Q: A phenylalanine on the target, a GNAT family N-acetyltransferase from the Vibrio harveyi group, sits at the heart of this nanobody's binding site.

The target sequence is: MVFDTRKAESDDYEFLFELKKLAEYEPIKAVFGWDENVQRKIHCDEWADDKPTIIQLDGIRIGSYLVQNHSDHLYFGRFFLLPQCQGMGIGSQVLKSVIQLAREKSE

The starting nanobody is: QVQLVESGGGLVQAGDSLRLSCAASGRTSGLLIMGWFRQAPGKERERVASIFLGTGVKDYADSVKGRFTISRDNAKRTLYLQMNTLKPEDTAVYYCAAIDELLNSYWGQGTQVTVSS

In silico complex, binder last:
Amino acid sequence: MVFDTRKAESDDYEFLFELKKLAEYEPIKAVFGWDENVQRKIHCDEWADDKPTIIQLDGIRIGSYLVQNHSDHLYFGRFFLLPQCQGMGIGSQVLKSVIQLAREKSE
Amino acid sequence: QVQLVESGGGLVQAGDSLRLSCAASGRTSGLLIMGWFRQAPGKERERVASIFLGTGVKDYADSVKGRFTISRDNAKRTLYLQMNTLKPEDTAVYYCAAIDELLNSYWGQGTQVTVSS
């Protein structure tokens, strides 16, 4: 299985919202309720702040994650995969690559 | 693995102000959303206010807009609810709640707010 990554671009904006919604809708609805307008505003603000990394399988967008360099640590999070792409080891491979990058930069 | 502890409840008179605190401990750096809920006797629990921690976006129930303010202090890992112009219908047990980035949910034990006329 071969996947690649790239920085998100404007054409990814709506894909990223729907990807996040697939993962977060039920848990947030269950506790706080889901307000589509509020969630779209949050997405707009996150997009303006920092663009995530897109995960692609054979050129098809399947997921995303966010890596941020902070002064005292590397943030890794906001990891999402389409449901049909979960359980295939992609998450573990992404995590390994991010950890390796962090080790190389701290040298 | 996040623990939430509310404080600041009490008995006050209508028109008074009160500030609730929710101290978060444990792995709080991964929290996504926090908020305040309340439950009056014989009623369902309702959302009062919420804040998305990454963006700072806030959302309020209509019944408290203009009177209540949610805020947080990242250094102290504390969530606040400033309640102004309190009414007897604000009487309830107030709960702090959170969801982390792994979508686990957490609840505090609650703090009683009683507003007498």
């Amino acid at each position: 299985m071969v996947f690649d990554t790239r920085k998100a671009e404007s054409d990814d904006y709506e894909f990223l919202f729907e990807l996040k919604k697939l993962a977060e809708y039920e848990p947030i609805k269950a506790v706080f309720g889901w307000d589509e307008n509020v969630q779209r505003k949050i997405h707009c603000d996150e997009w303006a702040d920092d663009k995530p990394t897109i995960i692609q399988l054979d050129g098809i967008r399947i997921g995303s994650y966010l890596v941020q360099n902070h002064s005292d640590h590397l943030y890794f999070g906001r990891f999402f995969l389409l449901p049909q792409c979960q359980g295939m080891g992609i998450g573990s491979q992404v995590l390994k690559s991010v950890i390796q990058l962090a080790r190389e930069k701290s040298e | 693995q996040v623990q939430l502890v509310e404080s600041g409840g009490g008995l006050v008179q209508a028109g008074d102000s009160l500030r609730l605190s929710c101290a978060a401990s444990g792995r709080t750096s991964g929290l996504l959303i926090m908020g305040w809920f309340r439950q009056a006797p014989g009623k369902e629990r309702e959302r009062v206010a919420s804040i998305f921690l990454g963006t700072g976006v806030k959302d309020y129930a209509d019944s408290v807009k203009g009177r209540f303010t949610i805020s947080r202090d990242n250094a102290k890992r504390t969530l606040y609810l400033q309640m102004n112009t309190l009414k007897p219908e604000d009487t309830a047990v107030y709960y702090c709640a959170a969801i982390d980035e792994l979508l686990n949910s957490y609840w505090g034990q609650g703090t009683q707010v009683t507003v007498s006329s």

What surrounds that residue?

A: The target's Phe32 lies against the binder's Ile33, Phe37, Arg47, Ser50 and Ile99, and Arg47 also hydrogen-bonds to its backbone. Numbering runs sequentially along each chain, without an antibody scheme. All structures and outcomes here come from a prediction model, so real binding may differ.

Q: The binder's Phe52, in CDR2, rests on the target's Gln39 and Ile42. Is F52K predicted at least to match the starting design?

A: No, it falls far short. No reliable binding pose emerges. Lysine probably cannot supply the broad hydrophobic face that a ring offers Ile42.

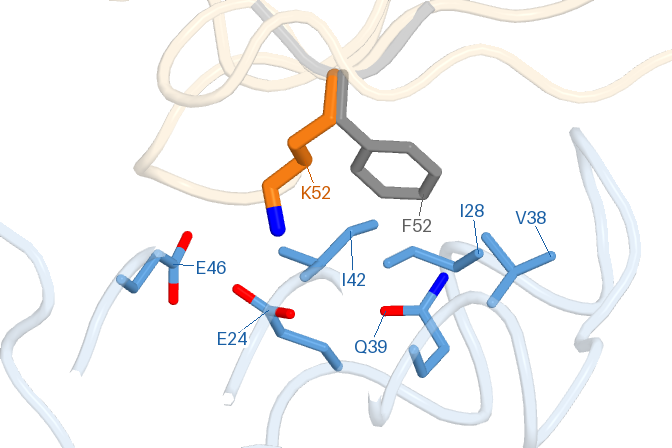
F52K near the target's Gln39 and Ile42, with the old side chain gray, the new one orange and target residues blue. Throughout, dashed lines are the polar contacts of just the one model drawn; the discussion ignores those that don't recur across predictions.

Q: Ile99, in CDR3, contacts the target's Ile28, Val31 and Phe32. Would I99F give me a better binder?

A: No, a much worse one is predicted, with no dependable placement on the target. The patch is hydrophobic, but a rigid ring may be too bulky for the space.

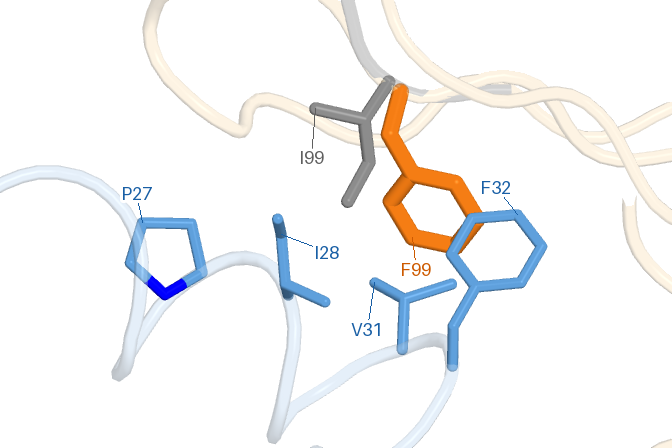
I99F laid onto the earlier pose, with the target's Ile28, Val31 and Phe32.

Q: Leu32, in the binder's CDR1, only grazes the target's Glu24, Ile28 and Arg78. Does L32D improve affinity?

A: No, predicted affinity drops. The aspartate sits near Glu24, where like charges probably repel. The binder makes new contacts with Ile28 and Val38, but its Glu101 loses a hydrogen bond to the target's Tyr75.

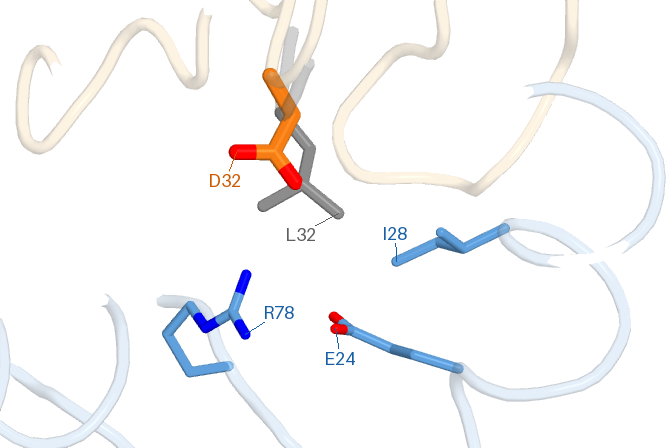
L32D beside the target's Glu24, Ile28 and Arg78.

Q: In CDR3, Ala97 brushes the target's Phe32, while Leu103 lies on Glu24 and Pro27. Is A97Y+L103Y worth pursuing?

A: No, it is expected to bind far worse, and the model finds no convincing complex. A tyrosine could crowd the space near Phe32, but either replacement might be responsible.

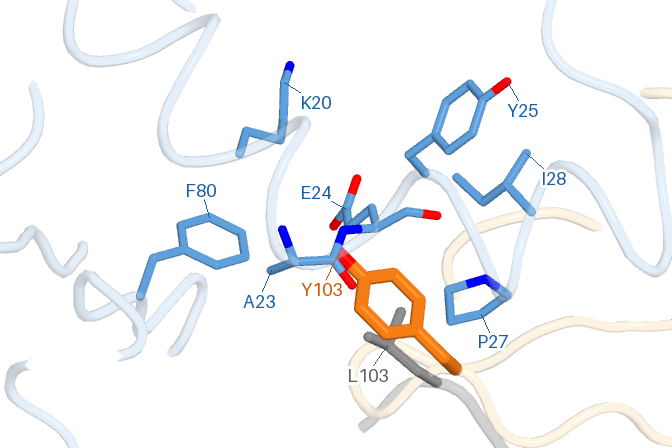
L103Y laid onto the earlier pose, near the target's Glu24 and Pro27.

Q: Met34, in CDR1, has only marginal contact with the target's Phe32. Does M34F make the binder stick better?

A: No, modelled binding is much worse, and the pose becomes uncertain. This side chain usually points into a nanobody's core, so a ring may disturb the surface that receives Phe32.

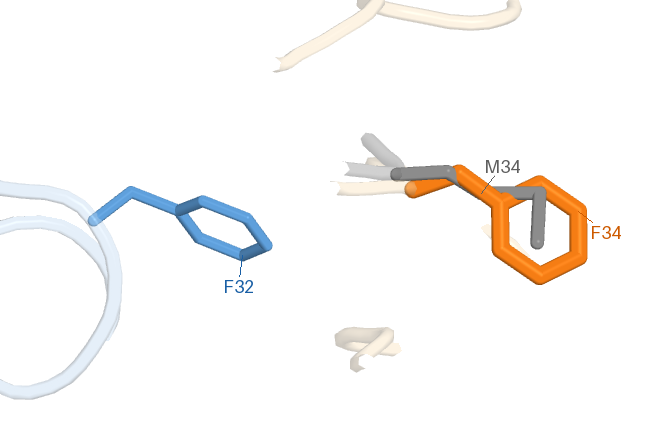
M34F with the target's Phe32.

Q: Back at the binder's Leu32, at the fringe of the target's Glu24, Ile28 and Arg78, is L32F predicted to strengthen or weaken binding?

A: To weaken it. The ring settles against Glu24 and Ile28, and the binder's Ile33 also reaches Ile28. These added contacts do not explain the loss, and they show that more contact need not mean a better design.

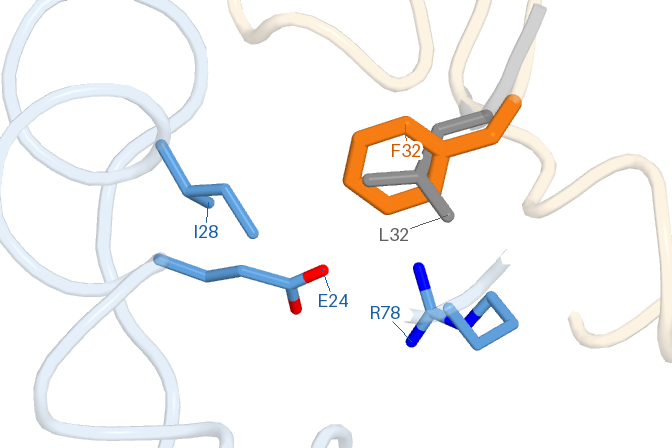
L32F beside the target's Glu24, Ile28 and Arg78.

Q: Ala98, in CDR3, lightly touches the target's Phe32. Is A98P at least as good as the current lead, still the starting design?

A: No, it is predicted to fall well short, with no trustworthy pose. Proline restricts the backbone and removes an amide hydrogen, which could distort the strand leading into CDR3.

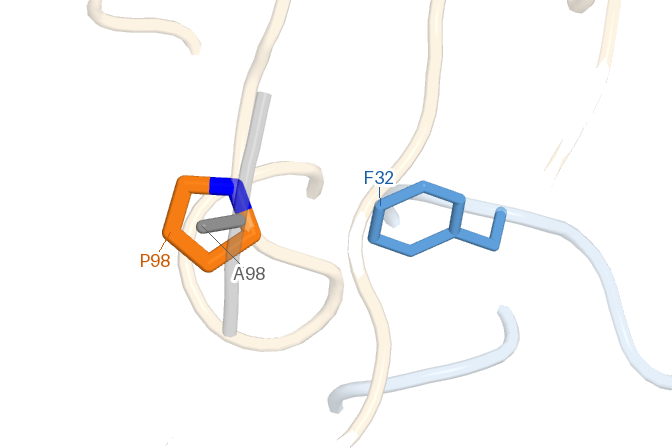
A98P laid onto the earlier pose, with the target's Phe32.

Q: Ile33, in CDR1, presses on the target's Phe32. Would ordering I33V get me a better binder?

A: Yes, a better one is predicted, and it becomes the current lead. Valine keeps the Phe32 contact, while the binder's Phe52 trades Gln39 for Ile28. Removing one carbon may let the hydrophobic surfaces settle together more comfortably.

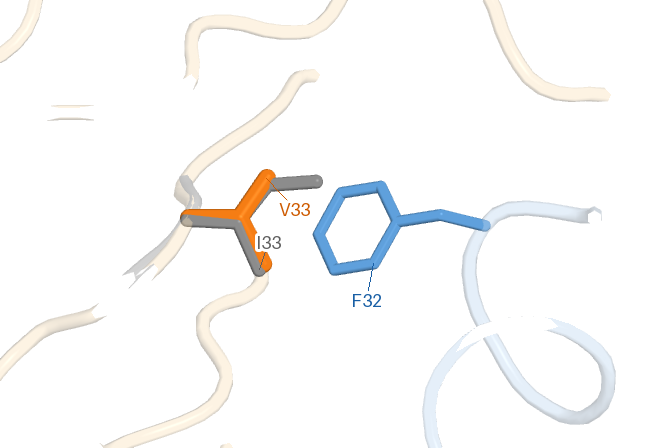
I33V with the target's Phe32.

Q: The binder's Phe52 now rests on the target's Ile28 and Ile42, and Glu101 hydrogen-bonds to Tyr75. Does F52D+E101R raise affinity?

A: No, computed affinity drops sharply, and no credible pose remains. Charge at position 52 probably suits the isoleucines poorly, consistent with F52K, though the charge reversal at 101 could also contribute.

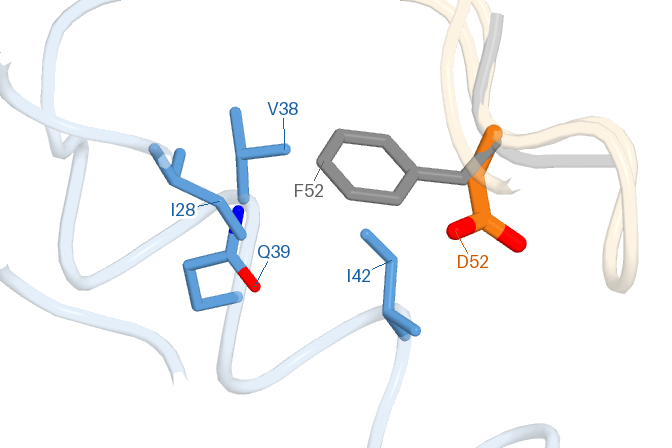
F52D with the target's Ile28, Gln39 and Ile42.

Q: Thr55, in CDR2, meets the target's Ile42 and Asp45. Is T55W worth pursuing for binding?

A: No, it is predicted to bind worse. Tryptophan lies across Asp45, Glu46 and Asp49 and leaves Ile42, while the binder's Phe52 picks up Val38. Exchanging a hydrophobic partner for acidic groups that prefer water may be a poor trade.

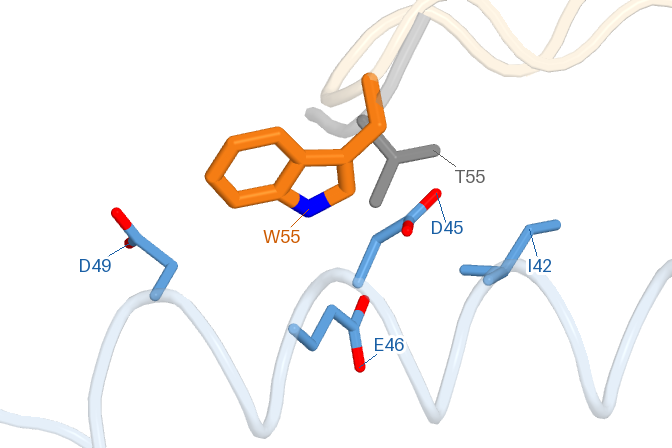
T55W with the target's Ile42, Asp45, Glu46 and Asp49.

Q: With Thr55 still on the target's Ile42 and Asp45, and Glu101 bonded to Tyr75, does T55F+E101D make the binder stick better?

A: No, predicted binding stays roughly where it is, so the current lead stands. Phe55 covers the same acidic residues as tryptophan, the shorter Asp101 has no steady partner, and Phe52 gains Val38 and Gln39. The effects may offset each other, but the Tyr75 bond appears dispensable in this combination.

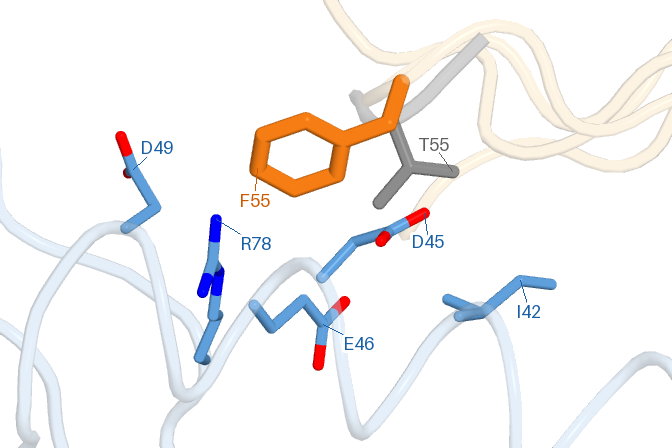
T55F with the target's Ile42, Asp45, Glu46 and Asp49.

Q: The binder's Leu32 still skims the target's Glu24, Ile28 and Arg78. Is L32I expected to strengthen or weaken binding?

A: To weaken it. Isoleucine only grazes Glu24, and the binder's Phe52 loses Ile28. Since aspartate, phenylalanine and isoleucine all fare worse, leucine's particular shape may help position the loop.

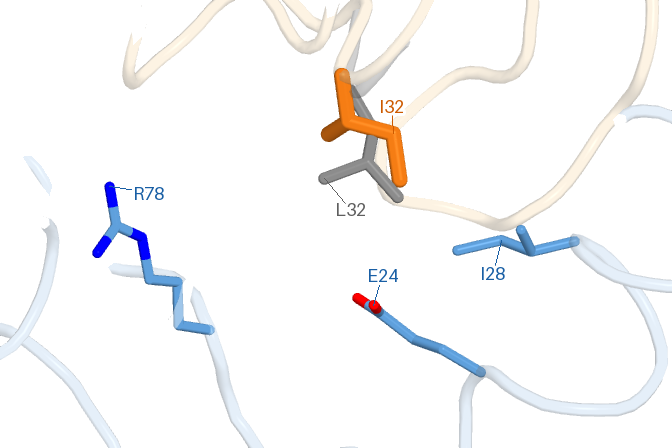
L32I beside the target's Glu24, Ile28 and Arg78.

Q: Ser105, in CDR3, just reaches the target's Val31. Does S105N clear the bar set by the current lead?

A: Yes, it is predicted to surpass it, and it joins I33V in the current lead. Asparagine makes firmer contact with Val31. Its extra length probably fills a gap at the edge of the interface, where the amide can stay in water.

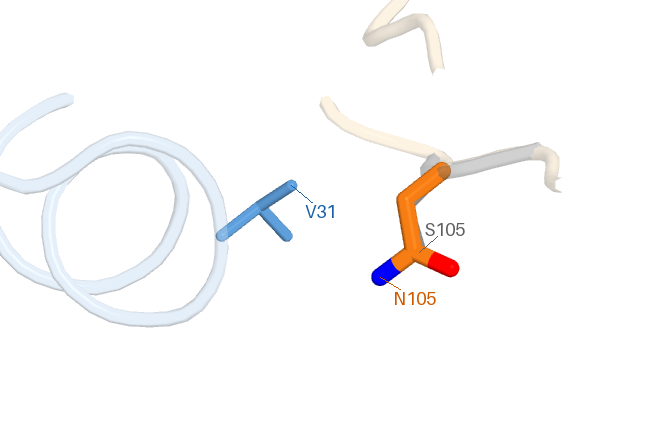
S105N with the target's Val31.

Q: Leu103, in CDR3, sits against the target's Pro27. Would L103R give me a better binder than I have now?

A: No, the prediction is a worse one. Arginine retains Pro27, the binder's Ile99 also reaches it, and Thr55 gains Glu46, so the contacts offer no clear explanation. No salt bridge to the nearby glutamates appears, and leucine may simply suit proline's nonpolar ring better.

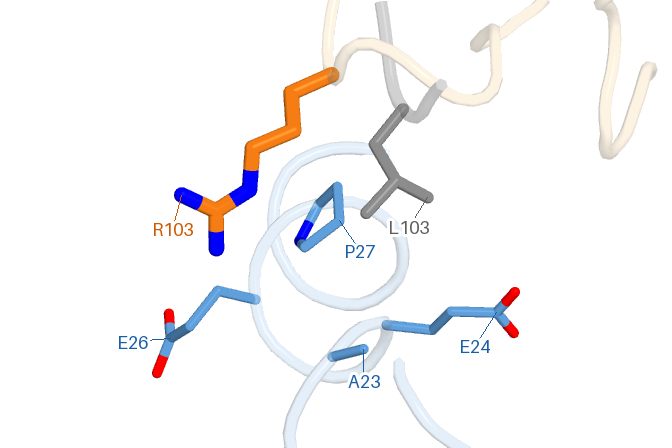
L103R with the target's Glu24, Glu26 and Pro27.

Q: Gly35, in CDR1, makes glancing contact with the target's Phe32. Does G35A improve affinity?

A: No, modelled affinity falls steeply, and the binder cannot be placed reliably. Glycine's lack of a side chain probably leaves room for Phe32, so even a methyl group may intrude.

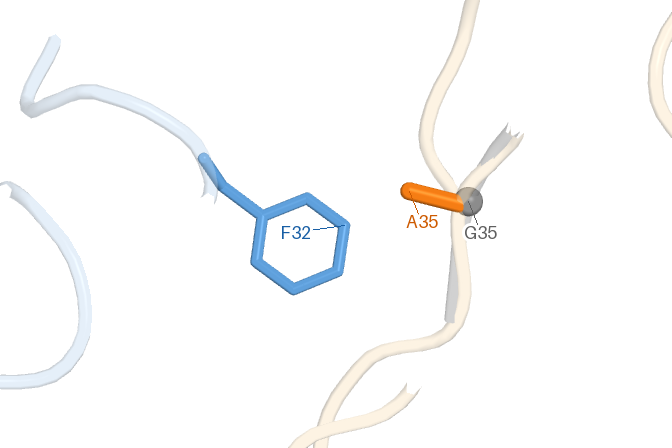
G35A laid onto the earlier pose, with the target's Phe32.

Q: The binder's Phe52 currently lies on the target's Ile42, and Ile99 on Ile28, Val31 and Phe32. Is F52Y+I99L worth pursuing?

A: Yes, it is predicted to bind better, and both replacements are carried forward. Tyr52 keeps Ile42 and adds a hydrogen bond to Gln39, Leu99 retains only Ile28, and Thr55 gains contact with Ile42. The hydroxyl may add a polar anchor without sacrificing the ring, and leucine may ease crowding near Phe32. Neither can be credited alone.

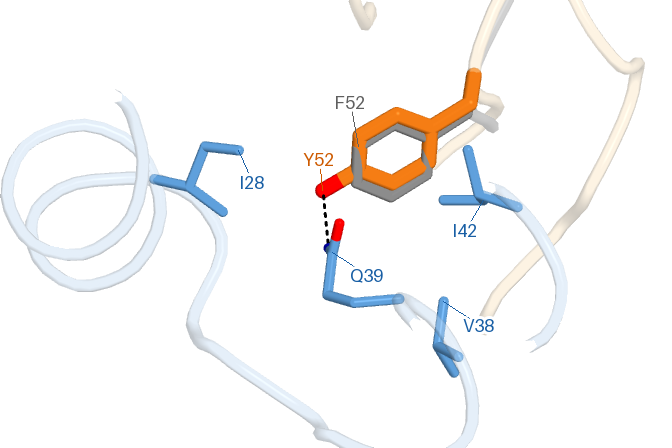
F52Y with the target's Ile28, Val38, Gln39 and Ile42.

Q: Which design is best overall?

A: The one carrying I33V+F52Y+I99L+S105N, predicted to be far better than the start, with a confidently modelled interface.

Its sequence is: QVQLVESGGGLVQAGDSLRLSCAASGRTSGLLVMGWFRQAPGKERERVASIYLGTGVKDYADSVKGRFTISRDNAKRTLYLQMNTLKPEDTAVYYCAALDELLNNYWGQGTQVTVSS

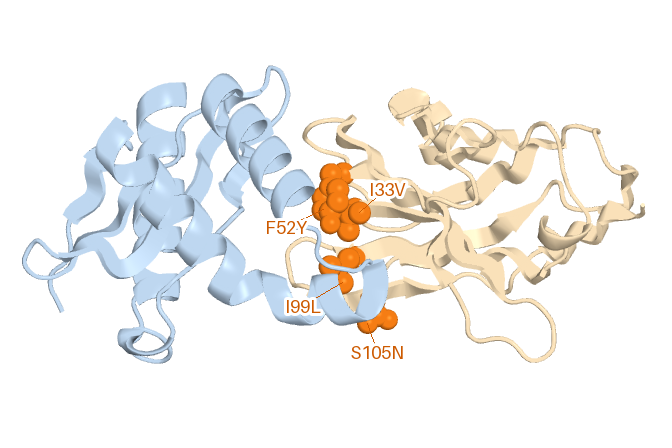
The final complex, with the target pale blue, the binder pale orange and side chains that differ from the start as orange spheres.

Q: What does this target want from a binder?

A: The predictions favor a snug, uncrowded pocket for the target's Phe32, lined by the binder's Val33, Phe37, Arg47 and Ser50, with Arg47 bonding to the target's backbone. Nearby, they favor keeping Met34, Ala98 and especially the tiny Gly35, and an aliphatic residue at 99 against the target's Ile28.

The target's Ile42 is best served by an aromatic ring at binder position 52, flanked by Thr55 and Val57, and tyrosine there can also bond to Gln39. The binder's Asn105, Phe37 and Trp107 cover Val31, Leu103 suits Pro27, and leucine remains the preferred residue at binder position 32 despite its light contact.

The predictions argue against added bulk around the target's Phe32, proline at the base of CDR3, charge at binder positions 32, 52 and 103, and tryptophan at 55. The changes they favor are modest adjustments of size and shape that preserve the hydrophobic center.